Target, ferrous iron transport protein A from Flavobacteriaceae: MTATVAQLRRGQKGIIKEFSDDSLPIKLLELGCLPGNQIEMIQIAPLNDPIYINVNGSHIAIRRETAHLIELDLIEDTHTL

Starting design, a 65-residue minibinder: DEEIYTPEQIGLLFIEQMLQYIENGGKISKKYVLETFEEFKDLFSEKGLEEFEKAFKEALELVDQ

The predicted pose of the binder on its target:
Amino acid sequence: MTATVAQLRRGQKGIIKEFSDDSLPIKLLELGCLPGNQIEMIQIAPLNDPIYINVNGSHIAIRRETAHLIELDLIEDTHTL
Amino acid sequence: DEEIYTPEQIGLLFIEQMLQYIENGGKISKKYVLETFEEFKDLFSEKGLEEFEKAFKEALELVDQ
């Protein structure tokens, strides 16, 4: 199942997919926003922007418009079947 | 240029937004304030945490009316 970082709820995690375009800032690439790395959504700011995430161990906040550019394969919680 | 925030910058931004939202008549639950504090408290230096904690106590008092 796929989603963008902007669609994550608190505590949800996902694995970064291949980028459709080279639209991400280089600084995010340097921080580990690369295909295959994990992102966890930590909290959304009270005014709904920015979004605080943990990307592969780095704690950063990004703008919601940037979060829409990062597609993820969602990680489901361990077996809620 | 300013699309990425460090943990301390994020904490200060969250506090500022909470106080602004409350001052403008918005409602923030005590649960939200406490959850936010728990996420940030381990990311600050000991000095920074002291100031952060003080600001969060202020926010808690405002929502606890």

The site on the target spans strand residues I42 to I44, Y52 and H59 to I62, the loop from A45 to P50, and a helical patch of K27, L28 and L31. Target loop residues R10, P25 and R63 complete it. The binder meets this surface with its N-terminal loop and first two helices. All structures and outcomes here are computed, and none has been checked by experiment. Mutations are always in the binder, and target residues are marked as such.

## Round 1: Y5 and I10

Q: Loop residue Y5 lies against target P50 and hydrogen-bonds to target R63 and, backbone to backbone, target A61. In helix 1, I10 touches target Y52, I60 and A61. What do Y5→A and I10→H do?

A: The variant underperforms in silico and is dropped. It cannot be placed reliably on the target, so its contacts are unknown. Losing an aromatic ring or burying a polar histidine could each be responsible.

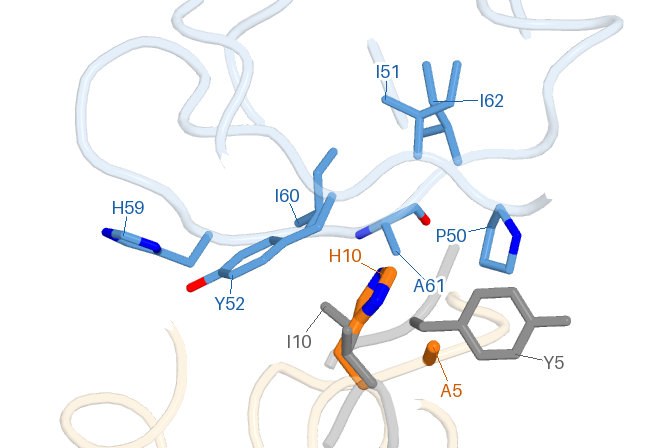
Y5→A and I10→H laid onto the starting pose near target P50, Y52 and A61, with old side chains gray, new ones orange and target residues blue. The close-ups each come from a single predicted structure, whose polar contacts are dashed; some don't hold up in repeat predictions, and the text doesn't count them.

## Round 2: Y21 and F44

Q: Y21 in helix 1 rests on target L47, while loop residue F44 has no lasting target contact. How do Y21→L and F44→M fare?

A: Predicted affinity increases, making this the best design so far. L21 touches target P46 as well as L47, and M44 stays off the interface. Leucine may suit this nonpolar loop, though the two mutations cannot be separated.

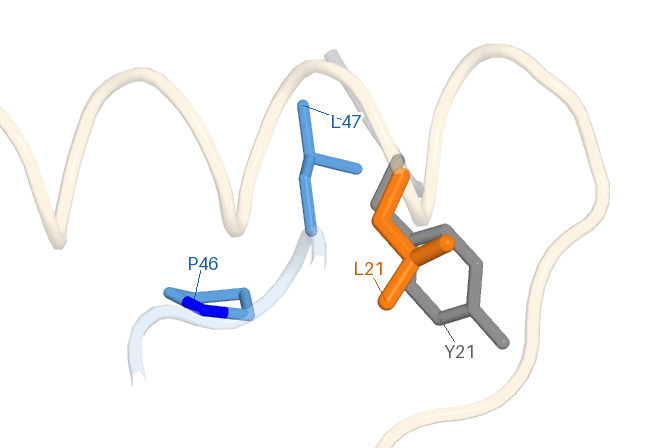
Y21→L beside target P46 and L47.

## Round 3: L13 and E35

Q: L13 in helix 1 sits against target P50, and E35 in helix 2 forms a salt bridge with target R10. What follows from L13→I and E35→D?

A: Predicted affinity is about the same, and neither mutation is kept. I13 only grazes target P50, and D35 touches target R10 without the salt bridge. Y5 regains contacts with target P50 and A61 that lapsed in round 2, which may compensate.

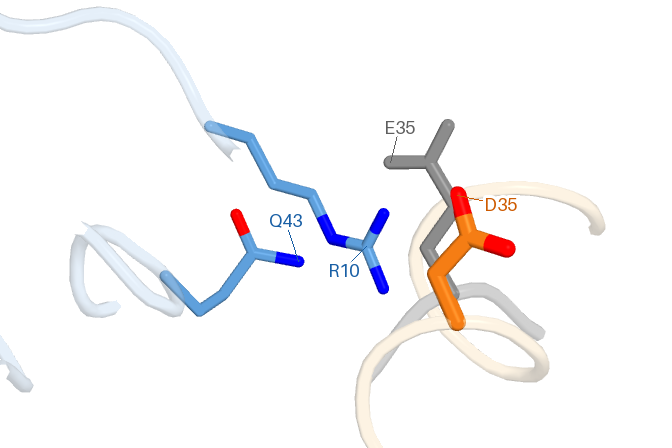
E35→D near target R10 and Q43.

## Round 4: E35 and L43

Q: E35 pairs with target R10, and L43 in helix 2 leans on target H59. What if E35→D comes with L43→Y?

A: The modelled interface improves, and both mutations carry forward. D35 keeps the salt bridge, and Y43 hydrogen-bonds to target H59. E39 trades its salt bridge with target R10 for a hydrogen bond to target Y52. Since E35→D was also in the previous, neutral pair, tyrosine is the likelier contributor, though it is not tested alone.

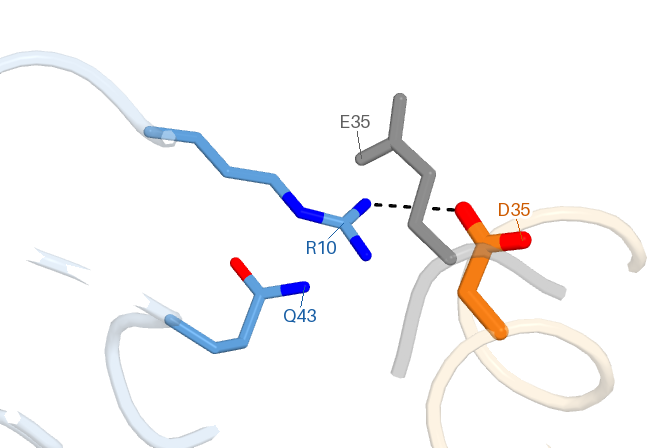
E35→D with target R10 and Q43.

## Round 5: I10

Q: I10 faces the target's strands at Y52, I60 and A61. What is the effect of I10→A alone?

A: Predicted affinity increases greatly, and this becomes the best design so far. A10 only brushes target Y52 and A61, but Y5 recovers its backbone hydrogen bond to target A61 and settles against target P50 and R63. The smaller side chain probably lets the helix and the preceding loop seat more comfortably.

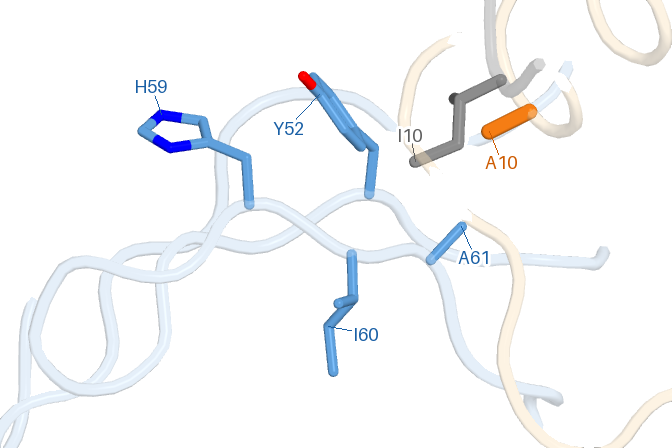
I10→A facing target Y52, I60 and A61.

## Round 6: F40

Q: F40 in helix 2 lies against target Y52. How does F40→W compare?

A: The modelled interface deteriorates sharply, so F40 stays. W40 still touches target Y52 and adds a hydrogen bond to target Q43. However, Y32 loses target Q43, and D35 and E39 no longer lie against target R10. The larger ring seems to displace its neighbours.

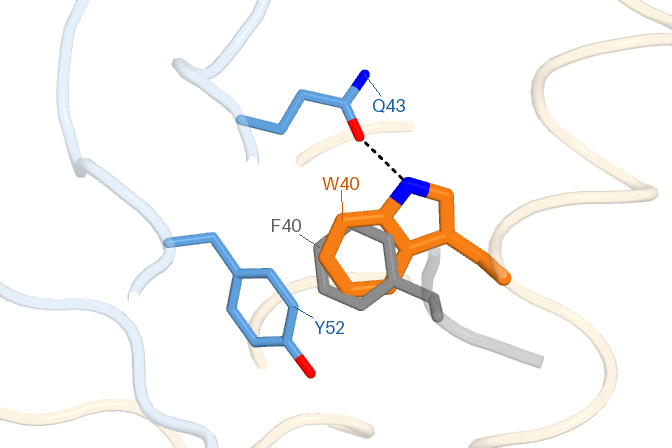
F40→W beside target Q43 and Y52.

## Round 7: M18 and Y43

Q: M18 in helix 1 touches target P46, and Y43 rests on target H59. What happens with M18→N and Y43→L?

A: This is expected to be a much weaker binder and is discarded. N18 hardly reaches target P46, L43 leaves target H59 and skims target Y52, and D35 and E39 lose contact with target R10. Removing the tyrosine may be costly, consistent with round 4, but so may placing a polar amide beside a proline.

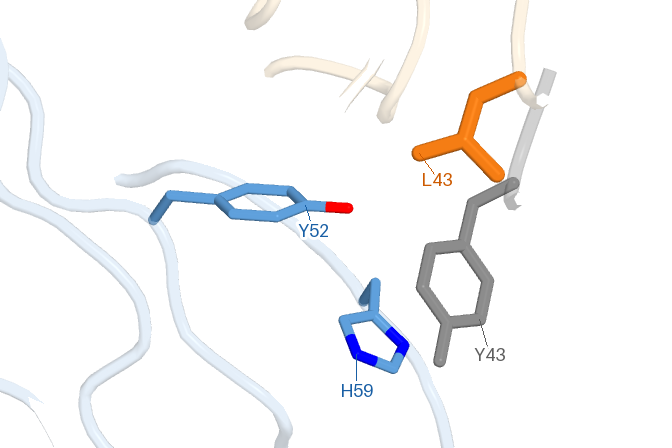
Y43→L near target Y52 and H59.

## Round 8: D35 and E39

Q: In helix 2, D35 touches target R10, while E39 currently forms a salt bridge with it and contacts target I42. What do D35→E and E39→T bring?

A: The variant performs about equally in silico and is not adopted. E35 takes over the salt bridge and hydrogen-bonds to target Q43, while T39 meets target Y52. Either position can apparently supply the arginine's acidic partner.

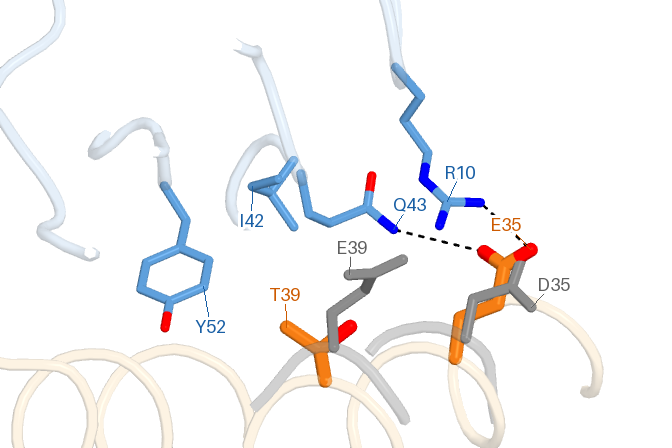
D35→E and E39→T among target R10, I42, Q43 and Y52.

## Round 9: I4

Q: Loop residue I4 nestles among target K27, L28, L31 and I60. Does I4→V make a difference?

A: Predicted affinity holds steady, and I4 remains. Valine reaches the same residues, so this largely nonpolar patch seems to accept either branched side chain.

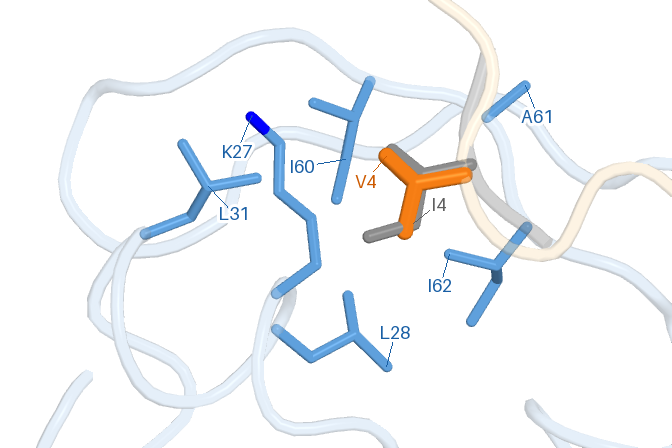
I4→V among target K27, L28, L31 and I60.

## Round 10: P7

Q: P7, early in helix 1, contacts target Y52 and H59. What does P7→G do?

A: Predicted affinity decreases steeply, and proline is retained. G7 makes only glancing contact with target H59, while I4 loses target L31 and E39 loses target R10. Proline probably provides both a nonpolar surface and a rigid start to the helix, and glycine offers neither.

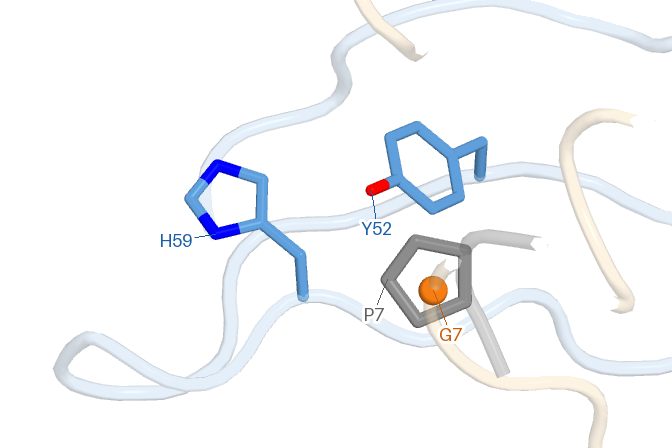
P7→G beside target Y52 and H59.

## Round 11: E2 and M18

Q: Loop residue E2 grazes target R63, and M18 rests on target P46. How do E2→P and M18→A fare?

A: The pair outperforms the best design so far in silico and is carried forward. P2 and A18 touch those same partners only lightly. A10 and F14 close onto target Y52, and F14 also gains target P50, although E39 loses its salt bridge. A stiffer loop or extra room around F14 could explain the gain.

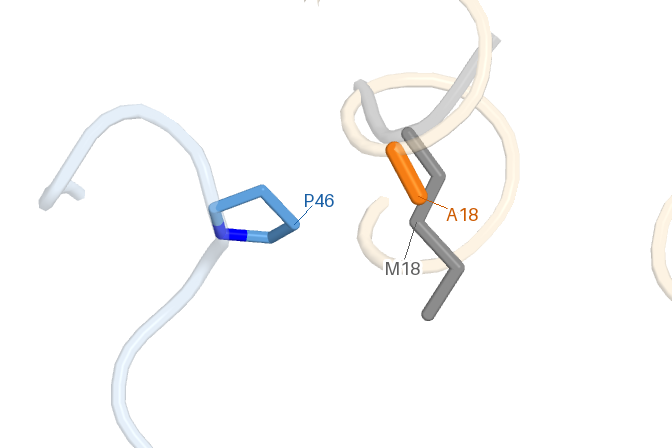
M18→A next to target P46.

## Round 12: T36 and F40

Q: In helix 2, T36 just reaches target Q43, and F40 contacts target Y52. What comes of T36→Q and F40→V?

A: The variant underperforms by a wide margin in silico and is rejected. Q36 gains no firmer contact, V40 falls short of the target, and E39 loses its hydrogen bond to target Y52. Valine is probably too short here and is less suited to a helix, though Q36 may contribute.

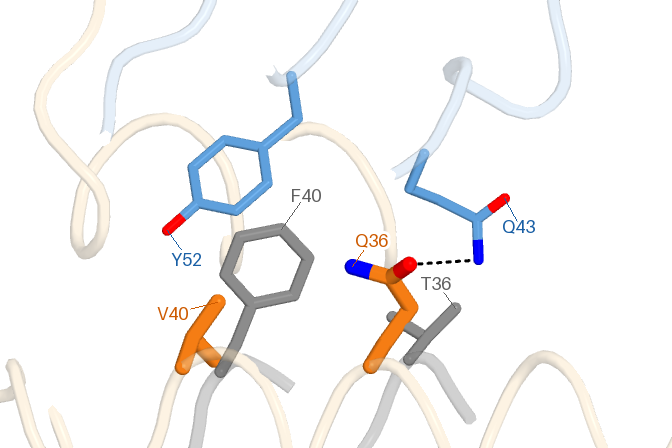
T36→Q and F40→V near target Q43 and Y52.

## Round 13: Q17 and A18

Q: Q17 in helix 1 lies along target P46 and L47 and hydrogen-bonds to the backbone of target L47 and D49. A18 skims target P46. What about Q17→R with A18→L?

A: The modelled interface deteriorates, and neither is kept. R17 gains a salt bridge with target D49 but loses the bond to target L47, and L18 adds little contact. F14 also loses target P46. Glutamine may match this loop's backbone better, or the added bulk at either position may disturb the fit.

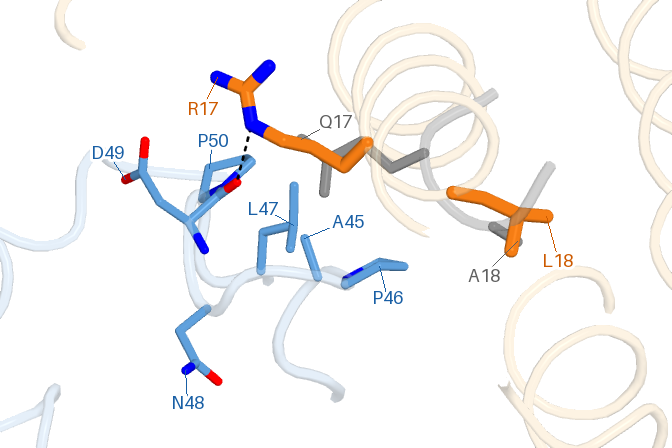
Q17→R and A18→L along the target loop from A45 to P50.

## Round 14: A10 and E39

Q: A10 touches target Y52, while E39 hydrogen-bonds to it and contacts target I42. What do A10→L and E39→W do?

A: A far weaker binder is expected, so both are dropped. L10 adds target A61 and W39 adds target H59, but Y5, F14 and Y43 lose contact with target R63, P50 and H59, respectively. Crowding at position 10 would fit round 5, although tryptophan may share the blame.

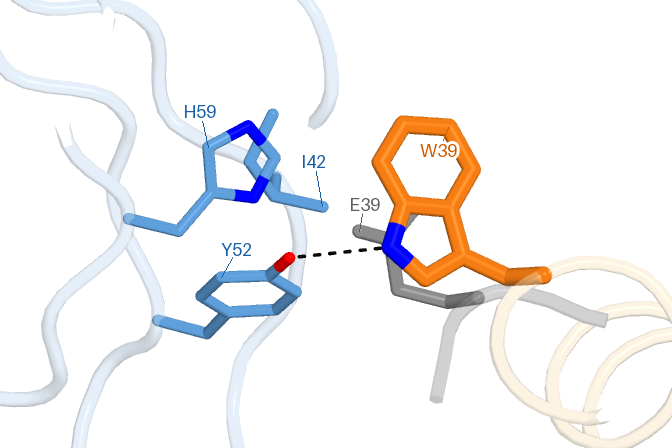
E39→W near target I42, Y52 and H59.

## Round 15: P2 and A10

Q: P2 lightly touches target R63, and A10 sits on target Y52. How do P2→Q and A10→F compare?

A: Predicted affinity decreases greatly, and the variant is set aside. Q2 remains peripheral. F10 spreads over target A45, P50, Y52 and A61, while F14 loses target I44, P50 and Y52. The new ring appears to compete for F14's space, though an effect of losing proline cannot be excluded.

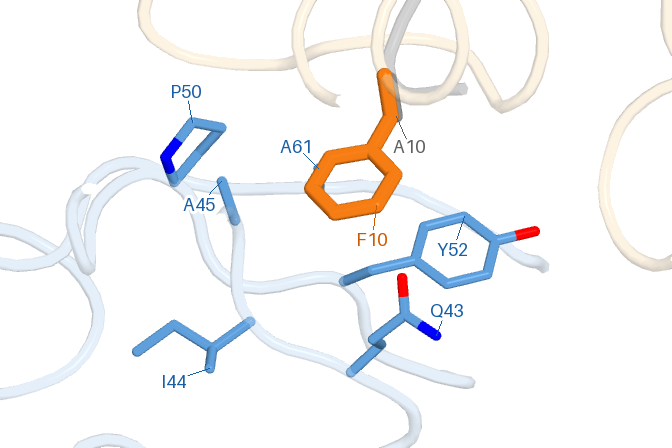
A10→F among target A45, P50, Y52 and A61.

## Round 16: T36 and D64

Q: T36 brushes target Q43, and D64 in helix 3 has no persistent target contact. What follows from T36→I and D64→N?

A: The modelled interface is about as good as before, and neither is adopted. I36 reaches target P46, and N64 stays clear of the target. The gain may be offset as E39 loses its hydrogen bond to target Y52 and Y43 leaves target H59.

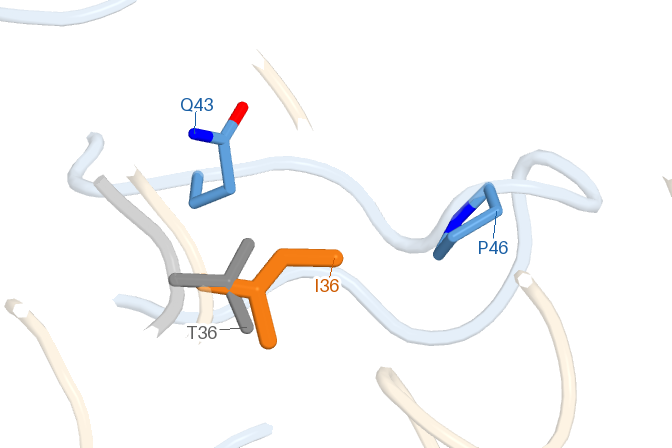
T36→I near target Q43 and P46.

## Round 17: F14 and F40

Q: F14 in helix 1 covers target Q43 to P46, P50 and Y52, and F40 also touches target Y52. What happens with F14→M and F40→L?

A: Predicted affinity is essentially unchanged, and both phenylalanines stay. M14 holds target Q43, A45, P46 and Y52, and L40 still reaches target Y52. Nonpolar side chains of suitable length can apparently stand in for these rings.

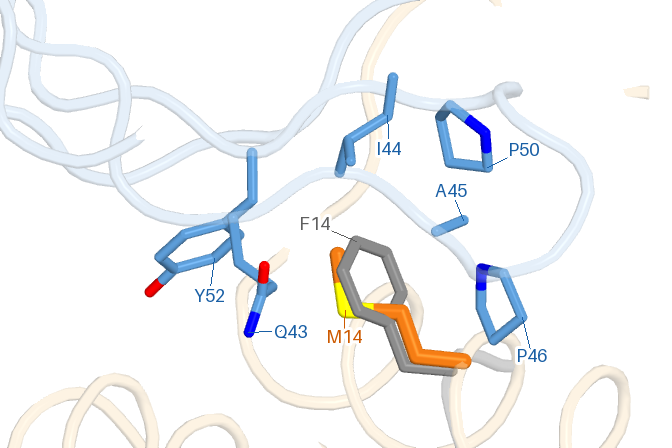
F14→M against target Q43 to P46, P50 and Y52.

## The resulting design

The overall best design, reached in round 11, carries E2→P, I10→A, M18→A, Y21→L, E35→D, L43→Y and F44→M. Its interface is predicted with confidence, and it is expected to be a much stronger binder than the starting design.

Final sequence: DPEIYTPEQAGLLFIEQALQLIENGGKISKKYVLDTFEEFKDYMSEKGLEEFEKAFKEALELVDQ

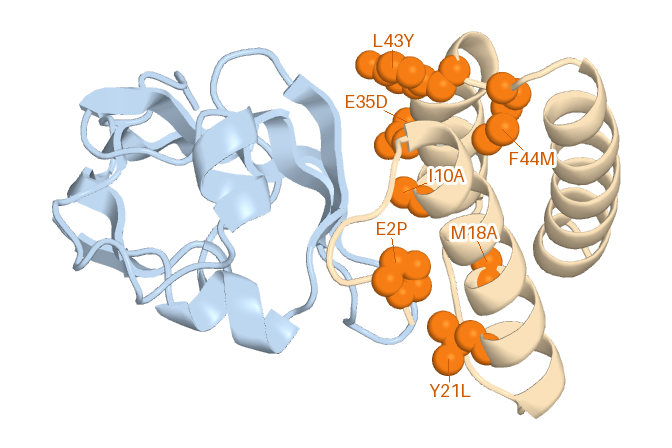
The final complex, with the target pale blue, the binder pale orange and side chains that differ from the start as orange spheres.

## What this target wants

The predictions favor a closely seated, mostly nonpolar face. The clearest preference is for alanine at binder position 10, opposite target Y52. Around it they favor proline at 7, isoleucine or valine at 4 on the target's helical patch, and substantial nonpolar side chains at 14 and 40: phenylalanines, or methionine and leucine together.

Y5 and Q17 hydrogen-bond to the target's backbone and look worth keeping, as do L21 by target L47, Y43 by target H59 and alanine at 18, though all this evidence comes from paired mutations. Y32 also bonds to the target's backbone but is never varied. An acid at 35 or 39 complements target R10.

The predictions argue against glycine at 7 and tryptophan at 40. They also disfavor bulk at 10 and, less certainly, valine at 40 and arginine at 17. On this surface, a larger side chain that gains contacts of its own often costs its neighbours theirs.